# Mutating a nanobody against a response regulator receiver domain

The target is a response regulator receiver domain-containing protein from Sphingobacteriaceae.

Target sequence: MKKLIYVLEDDEDIRDILSIFFSDFDLEVKTFEDIKGFKEVMEISIPDLYILDINLPDGSGLDLADCIAAKDSTKNIPILLMSAHMNTQDISDSKFIKGFIQKPFDLYFMKEKVMELLAAS

Starting nanobody, numbered sequentially along the chain: QVQLQESGGGLVQPGGSLRLSCAASGRIISIKIPSWFRQAPGKEREFVAVASEVLIPPFYADSVQGRFTVSRDDAKNTVYLQMNSLKPEDTAVYYCAIKASTRGVPSGLYWGQGTQVTVSA

In silico complex, binder last:
């Protein structure tokens, strides 16, 4: 059964690159451009990994990460954050945030981290 | 309409080089995500390379990294794949795939018709 990744990112090029890239690794990728669309499926379908941009047009990916971590159904699903700028001390206290991807990003690093997290789950 | 024309394929000996070109024409404002795929006879299409301004560096499949290079000439709306140190397993039909910003036609991923590369002694 294919592993499922949810990507929340308002940049269409980043969403398209991640969909193209991970489709080659027998992974299913579902992308969302805003928090509203993400929340419509959040209660219905649970992925194996969340990749969240911190700055979104309708809110903060950090606040959404906290919401994910607070629910029994999703609290153990790993979260990767993406940001143009991020102080690692701001995320060091969360047990469910497993990494940080700085933009513009390195697909080699992202691939390594994604595959590591999916293998551990 | 947006049309892609690949060229530069052919027959080459192992260890040789080829340069593939992908010229985009039609109502294009800019090339956003240039990528290359290949399909060997009887096999599924596989990813080769992708470049974008949101990626640093461009990404290459493990099987071609260090040997292939993507480049572009935005003035000509043309994407290139420089292939060095070619091996028999590189034999395939090569396709360019481009997401482009367009005027008056649908945005999306556009595909070329493919160009054959054959590496044989």
């Amino acid at each position: 059964m294919k592993k499922l990744i949810y990507v929340l990112e308002d940049d269409e090029d980043i969403r398209d690159i991640l969909s193209i890239f991970f489709s080659d690794f027998d992974l299913e990728v579902k992308t969302f451009e805003d928090i509203k669309g993400f929340k419509e499926v959040m209660e219905i379908s649970i992925p194996d990994l969340y990749i969240l941009d911190i700055n979104l047009p309708d809110g903060s990916g950090l606040d959404l990460a906290d919401c994910i971590a607070a629910k029994d159904s999703t609290k153990n699903i790993p979260i990767l954050l993406m940001s143009a700028h991020m102080n690692t001390q701001d995320i060091s206290d969360s047990k469910f945030i497993k990494g940080f991807i700085q933009k513009p990003f390195d697909l080699y690093f992202m691939k390594e981290k994604v595959m590591e997290l999916l293998a551990a789950s | 309409q947006v049309q892609l024309q690949e060229s530069g394929g052919g027959l080459v000996q192992p260890g040789g080089s080829l340069r593939l070109s992908c010229a985009a024409s039609g109502r294009i404002i800019s090339i956003k995500i240039p990528s290359w795929f290949r399909q060997a006879p009887g096999k599924e299409r596989e990813f080769v390379a992708v470049a974008s301004e949101v990626l640093i560096p461009p990404f290459y499949a493990d099987s071609v990294q260090g040997r292939f290079t993507v480049s572009r000439d935005d003035a000509k709306n043309t994407v290139y794949l420089q292939m060095n140190s070619l091996k028999p397993e590189d034999t395939a039909v090569y396709y360019c795939a481009i997401k482009a910003s367009t005027r008056g036609v649908p945005s999306g991923l556009y595909w070329g018709q493919g160009t054959q590369v054959t590496v044989s002694a």

Every structure and binding outcome described here is predicted by computer rather than measured.

## 1. What does I to L at position 33 do?

Computed binding goes down, so the starting design stays. In the binder's CDR1, I33 rests against the target's helical residues D13 and I17, whereas leucine keeps only I17. The two side chains are the same size, so the position of the branch probably matters here.

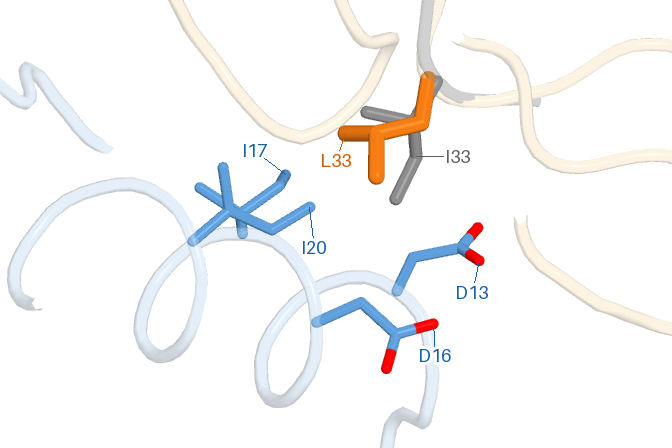
I to L at position 33, with the old side chain gray, the new one orange, and target residues D13, D16, I17 and I20 blue. Only one of the repeated predictions is pictured each time, with dashes for its possible hydrogen bonds; a bond that most other predictions lack is treated as absent in the text.

## 2. How does F to I at position 59 fare?

It brings a large predicted loss and is dropped. F59, in CDR2, lies against a hydrophobic patch formed by the target's F21, L107 and Y108. The mutant cannot be placed reliably on the target, so its contacts are unknown, but a smaller side chain may cover this patch less well than the broad ring.

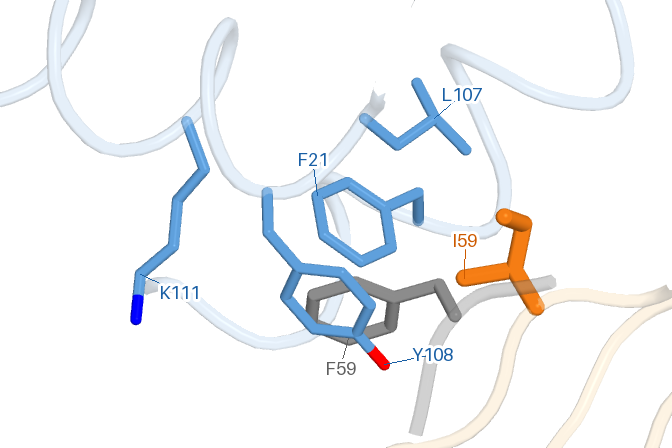
F to I at position 59, with target residues F21, L107, Y108 and K111.

## 3. What about L to F at position 55 together with F to I at position 59?

This mutant ranks far lower than the starting design, which remains the best design so far. The binder's L55, also in CDR2, normally nestles against target I17, F105 and L107. With both mutations, no dependable binding arrangement emerges. Isoleucine at 59 has that effect alone, so the role of F55 cannot be separated out.

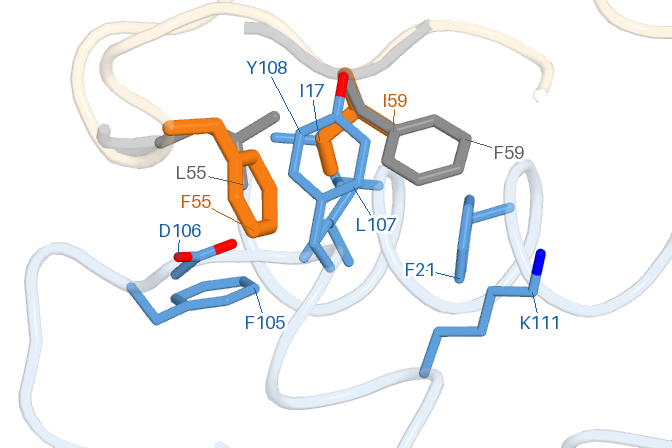
L to F at position 55 and F to I at position 59, laid onto the earlier design's pose, with target residues including I17, F21, F105 and L107.

## 4. What follows from V to T at position 54?

Computed binding falls sharply, and valine stays. V54 in CDR2 touches the target's I14, while its backbone hydrogen-bonds to the backbone of target F105. Threonine has nearly the same shape but trades a methyl group for a hydroxyl, which may be costly to bury here. That is an inference, since the mutant's placement is uncertain.

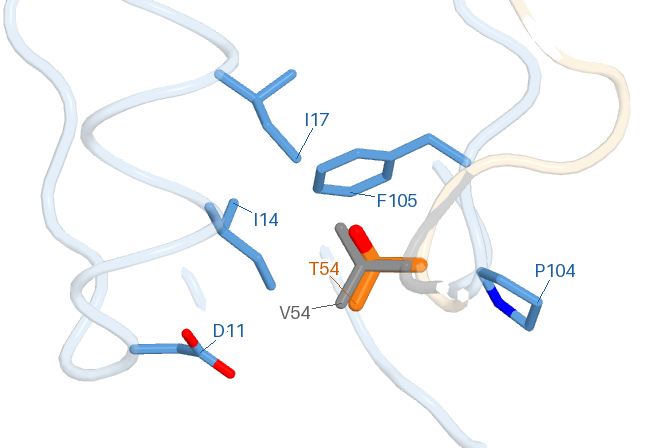
V to T at position 54, with target residues including I14, I17 and F105.

## 5. How does K to T at position 32 compare?

It ranks about the same and is not adopted. K32 in CDR1 lies against the target's D13 and forms a salt bridge with it, while threonine only grazes that residue. The bridge seems to add little, perhaps because water competes for the charges.

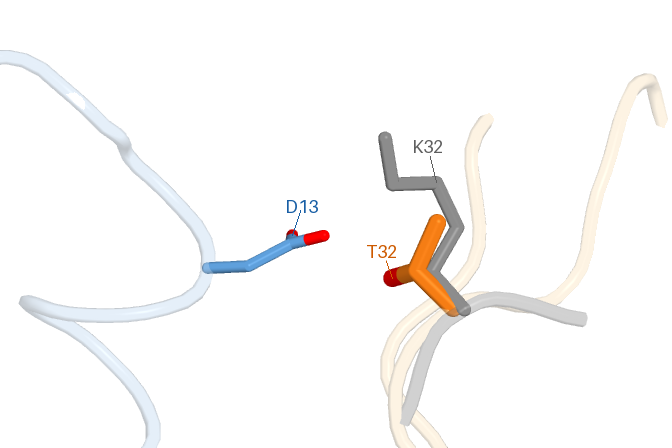
K to T at position 32, with target residue D13.

## 6. What happens with V to L at position 54?

Computed binding goes up, making this the best design so far. Leucine keeps the backbone hydrogen bond to target F105 and lies against D13 and I17 instead of I14. Elsewhere, binder V50 meets target I20, and binder F47 loses its backbone hydrogen bond to target D24. A longer side chain that is still nonpolar appears to fit the helix better.

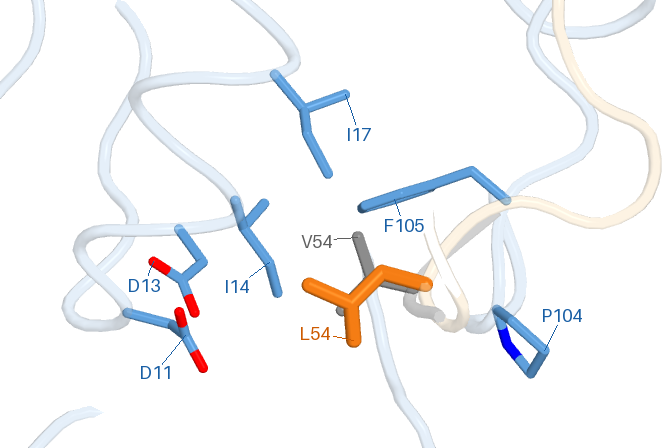
V to L at position 54, with target residues including D13, I14, I17 and F105.

## 7. What comes of L to V at position 54 with P to N at position 57?

The pair gives a predicted loss, so L54 and P57 remain. Valine touches target I14 and I17 but gives up D13, and asparagine, also in CDR2, finds no lasting partner where proline touches target Y108. The salt bridge from binder D62 to target K111 disappears too, among other shifts. Undoing the leucine plausibly explains some of the loss, but the share of each mutation is unknown.

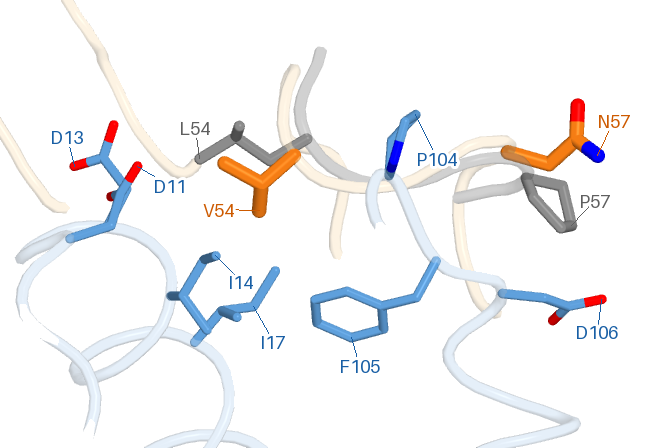
L to V at position 54 and P to N at position 57, with target residues including D13, I14, I17 and D106.

## 8. Where does K to R at position 32 rank?

It is roughly level with the best design so far, and lysine is retained. Arginine preserves the salt bridge to target D13 but loses the close packing against it. As with threonine, the position appears tolerant.

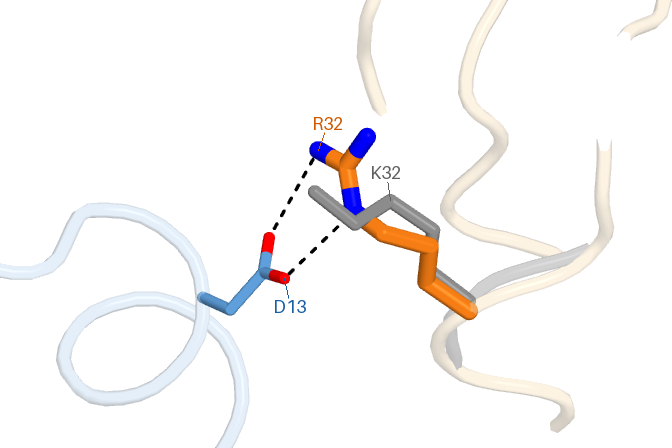
K to R at position 32, with target residue D13.

## 9. What is the effect of P to R at position 57?

The result is a predicted gain, and R57 is carried forward with L54. Arginine keeps proline's contact with target Y108 and adds a salt bridge to D106 in the target's loop. Binder I56 also settles against target F105, and binder F59 against target K111. A long, positive side chain probably suits this spot because it can lie along the tyrosine and still reach the acid.

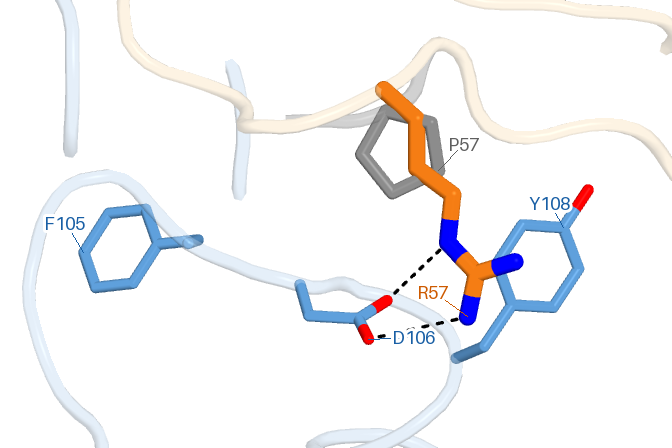
P to R at position 57, with target residues F105, D106 and Y108.

## 10. How do S to G at position 52 and R to V at position 57 fare together?

Computed binding goes far down, and neither mutation is kept. In the best design so far, S52 of CDR2 touches target I17, while R57 engages target D106 and Y108. The mutant has no trustworthy modelled position. Valine cannot form the salt bridge and glycine may loosen the loop, so either or both could be responsible.

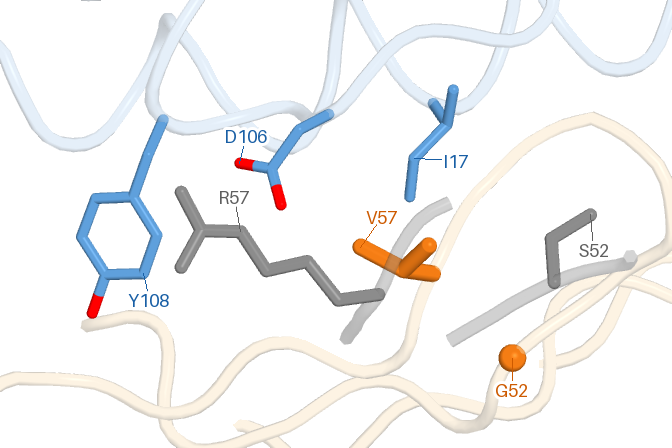
S to G at position 52 and R to V at position 57, with target residues I17, D106 and Y108.

## 11. What about L to F at position 55 with P to K at position 58?

This mutant ranks far lower and is set aside. F55 meets the same target residues as leucine (I17, F105 and L107), and K58 in CDR2 only brushes Y108, as proline does. Nearby, binder F47 and V50 lose target I20 and binder S52 loses target I17, although other contacts form. The contacts do not clearly explain so large a drop. The bulkier ring may shift the binder, or the loop may need proline's rigidity.

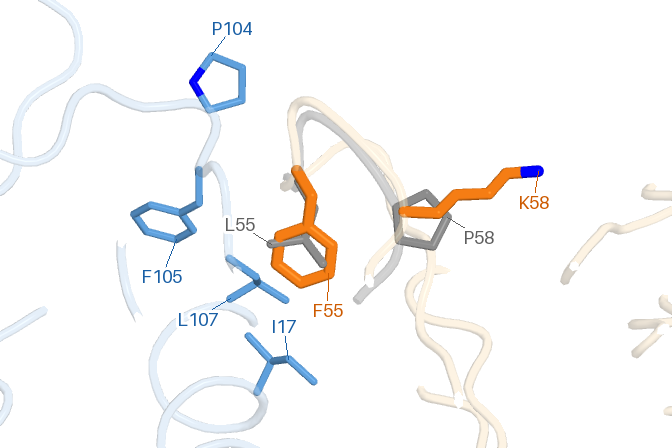
L to F at position 55 and P to K at position 58, with target residues I17, P104, F105 and L107.

## 12. What does I to T at position 56 do?

Computed binding is essentially unchanged, so isoleucine stays. I56 in CDR2 lies along the target's loop at P104, F105 and D106, with a backbone-to-backbone hydrogen bond to F105. Threonine keeps that bond and the packing against P104 and F105, loses D106, and adds a hydrogen bond to the F105 backbone. The new bond may offset the lost contact.

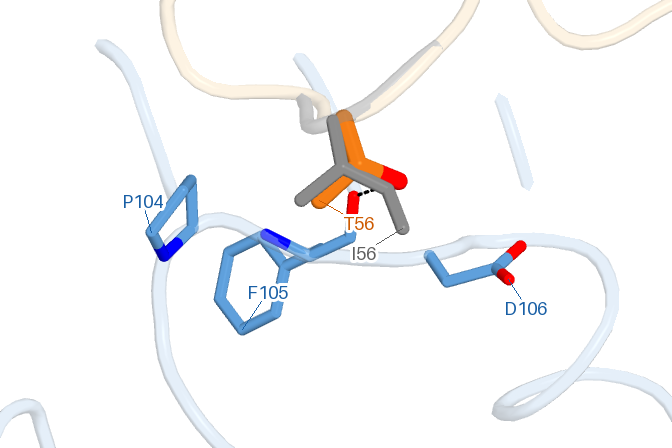
I to T at position 56, with target residues P104, F105 and D106.

## 13. What happens with K to R at position 32 plus P to I at position 34?

The mutant ranks higher, and both CDR1 mutations join the best design so far. R32 packs and pairs with target D13 just as lysine does, and neither residue at 34 holds a stable contact with the target, so the contacts do not explain the gain. Arginine alone makes little difference in mutant 8, which hints that replacing proline helps the loop's shape or support. However, I34 is never tested alone.

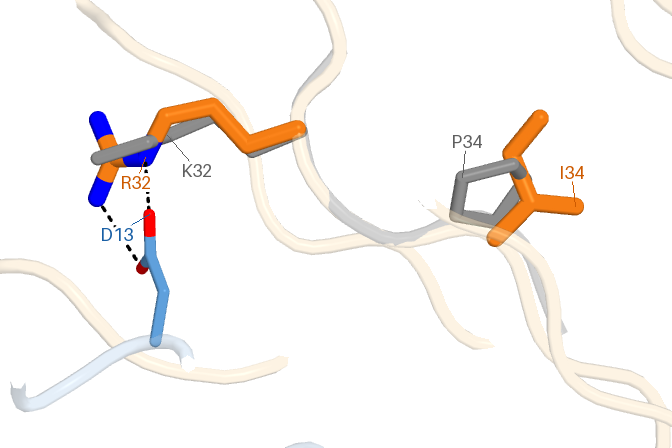
K to R at position 32 and P to I at position 34, with target residue D13.

## 14. How does S to Y at position 52 compare?

It is a predicted loss, and serine remains. Tyrosine keeps the contact with target I17 and adds both packing and a hydrogen bond to D13. Yet binder L54 loses those same residues, and binder S35 loses target I20. The large ring seems to make its contacts by displacing a useful neighbor.

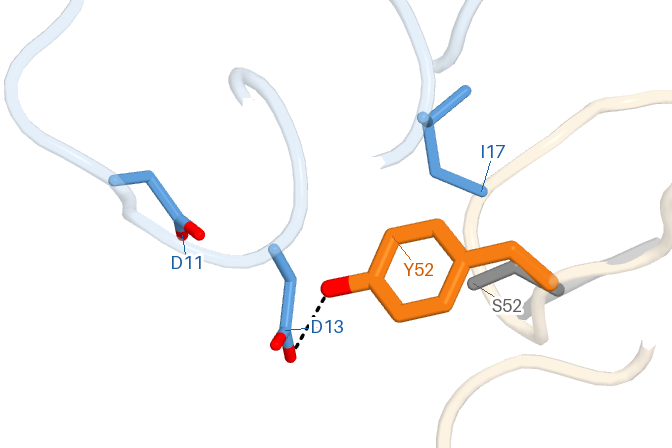
S to Y at position 52, with target residues D11, D13 and I17.

## 15. What follows from F to V at position 59?

Computed binding goes down, so phenylalanine is kept. Valine still touches target F21, L107 and Y108 but no longer reaches K111, and a new contact between binder F47 and target F21 does not make up the difference. Together with the isoleucine mutant, this suggests that the patch prefers a broad aromatic ring to a smaller, branched side chain.

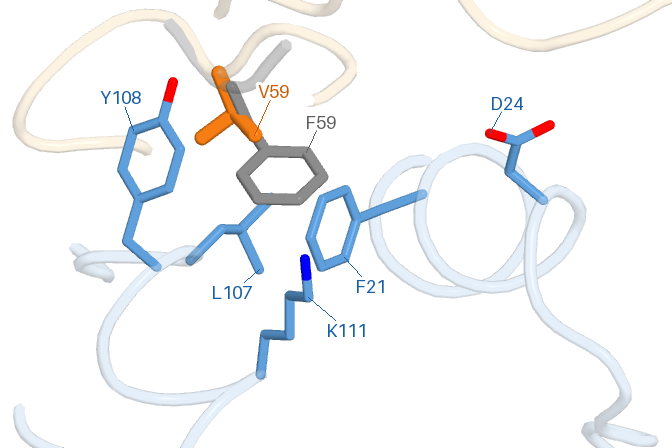
F to V at position 59, with target residues F21, D24, L107, Y108 and K111.

## Which design ranks highest overall?

Mutant 13 does, with computed binding far above that of the starting design. It carries K to R at position 32, P to I at position 34, V to L at position 54 and P to R at position 57, and its interface is predicted with confidence.

Final sequence: QVQLQESGGGLVQPGGSLRLSCAASGRIISIRIISWFRQAPGKEREFVAVASELLIRPFYADSVQGRFTVSRDDAKNTVYLQMNSLKPEDTAVYYCAIKASTRGVPSGLYWGQGTQVTVSA

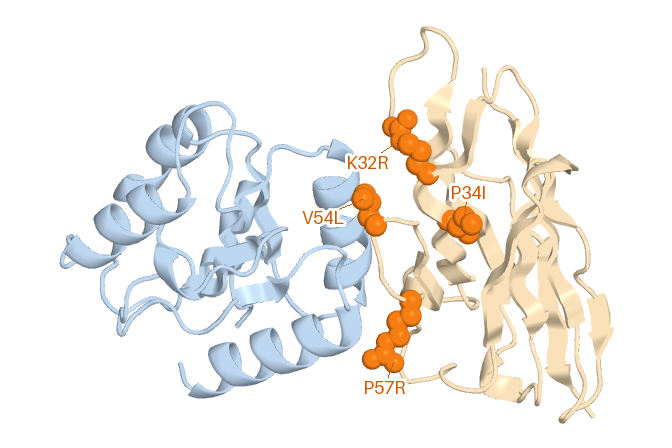
The whole final complex, with the target pale blue, the binder pale orange and the side chains that differ from the start as orange spheres.

## What does this target want from a binder?

The predictions favor a CDR2 that covers the target's hydrophobic surface at I17, F21, F105, L107 and Y108, with binder positions 54 and 56 hydrogen-bonded to the F105 backbone. Of the residues tried, they prefer leucine at 54, phenylalanine at 59, a small serine at 52, and arginine at 57 to reach target D106. Position 56 accepts isoleucine or threonine. In CDR1, isoleucine is favored at 33, position 32 is tolerant, and R32 with I34 gives a predicted gain as a pair.

Around this core, binder K99 pairs with target E12, D13 and D16, binder D62 pairs with target K111, and binder F37, F47, V50 and L109 gather around target I20. No mutant tests these positions.

The predictions argue against polar threonine at 54, leucine at 33, smaller branched side chains at 59, and a bulky ring at 52. They also disfavor F55 with K58, G52 with V57, and V54 with N57, though the individual effects within those pairs are unresolved.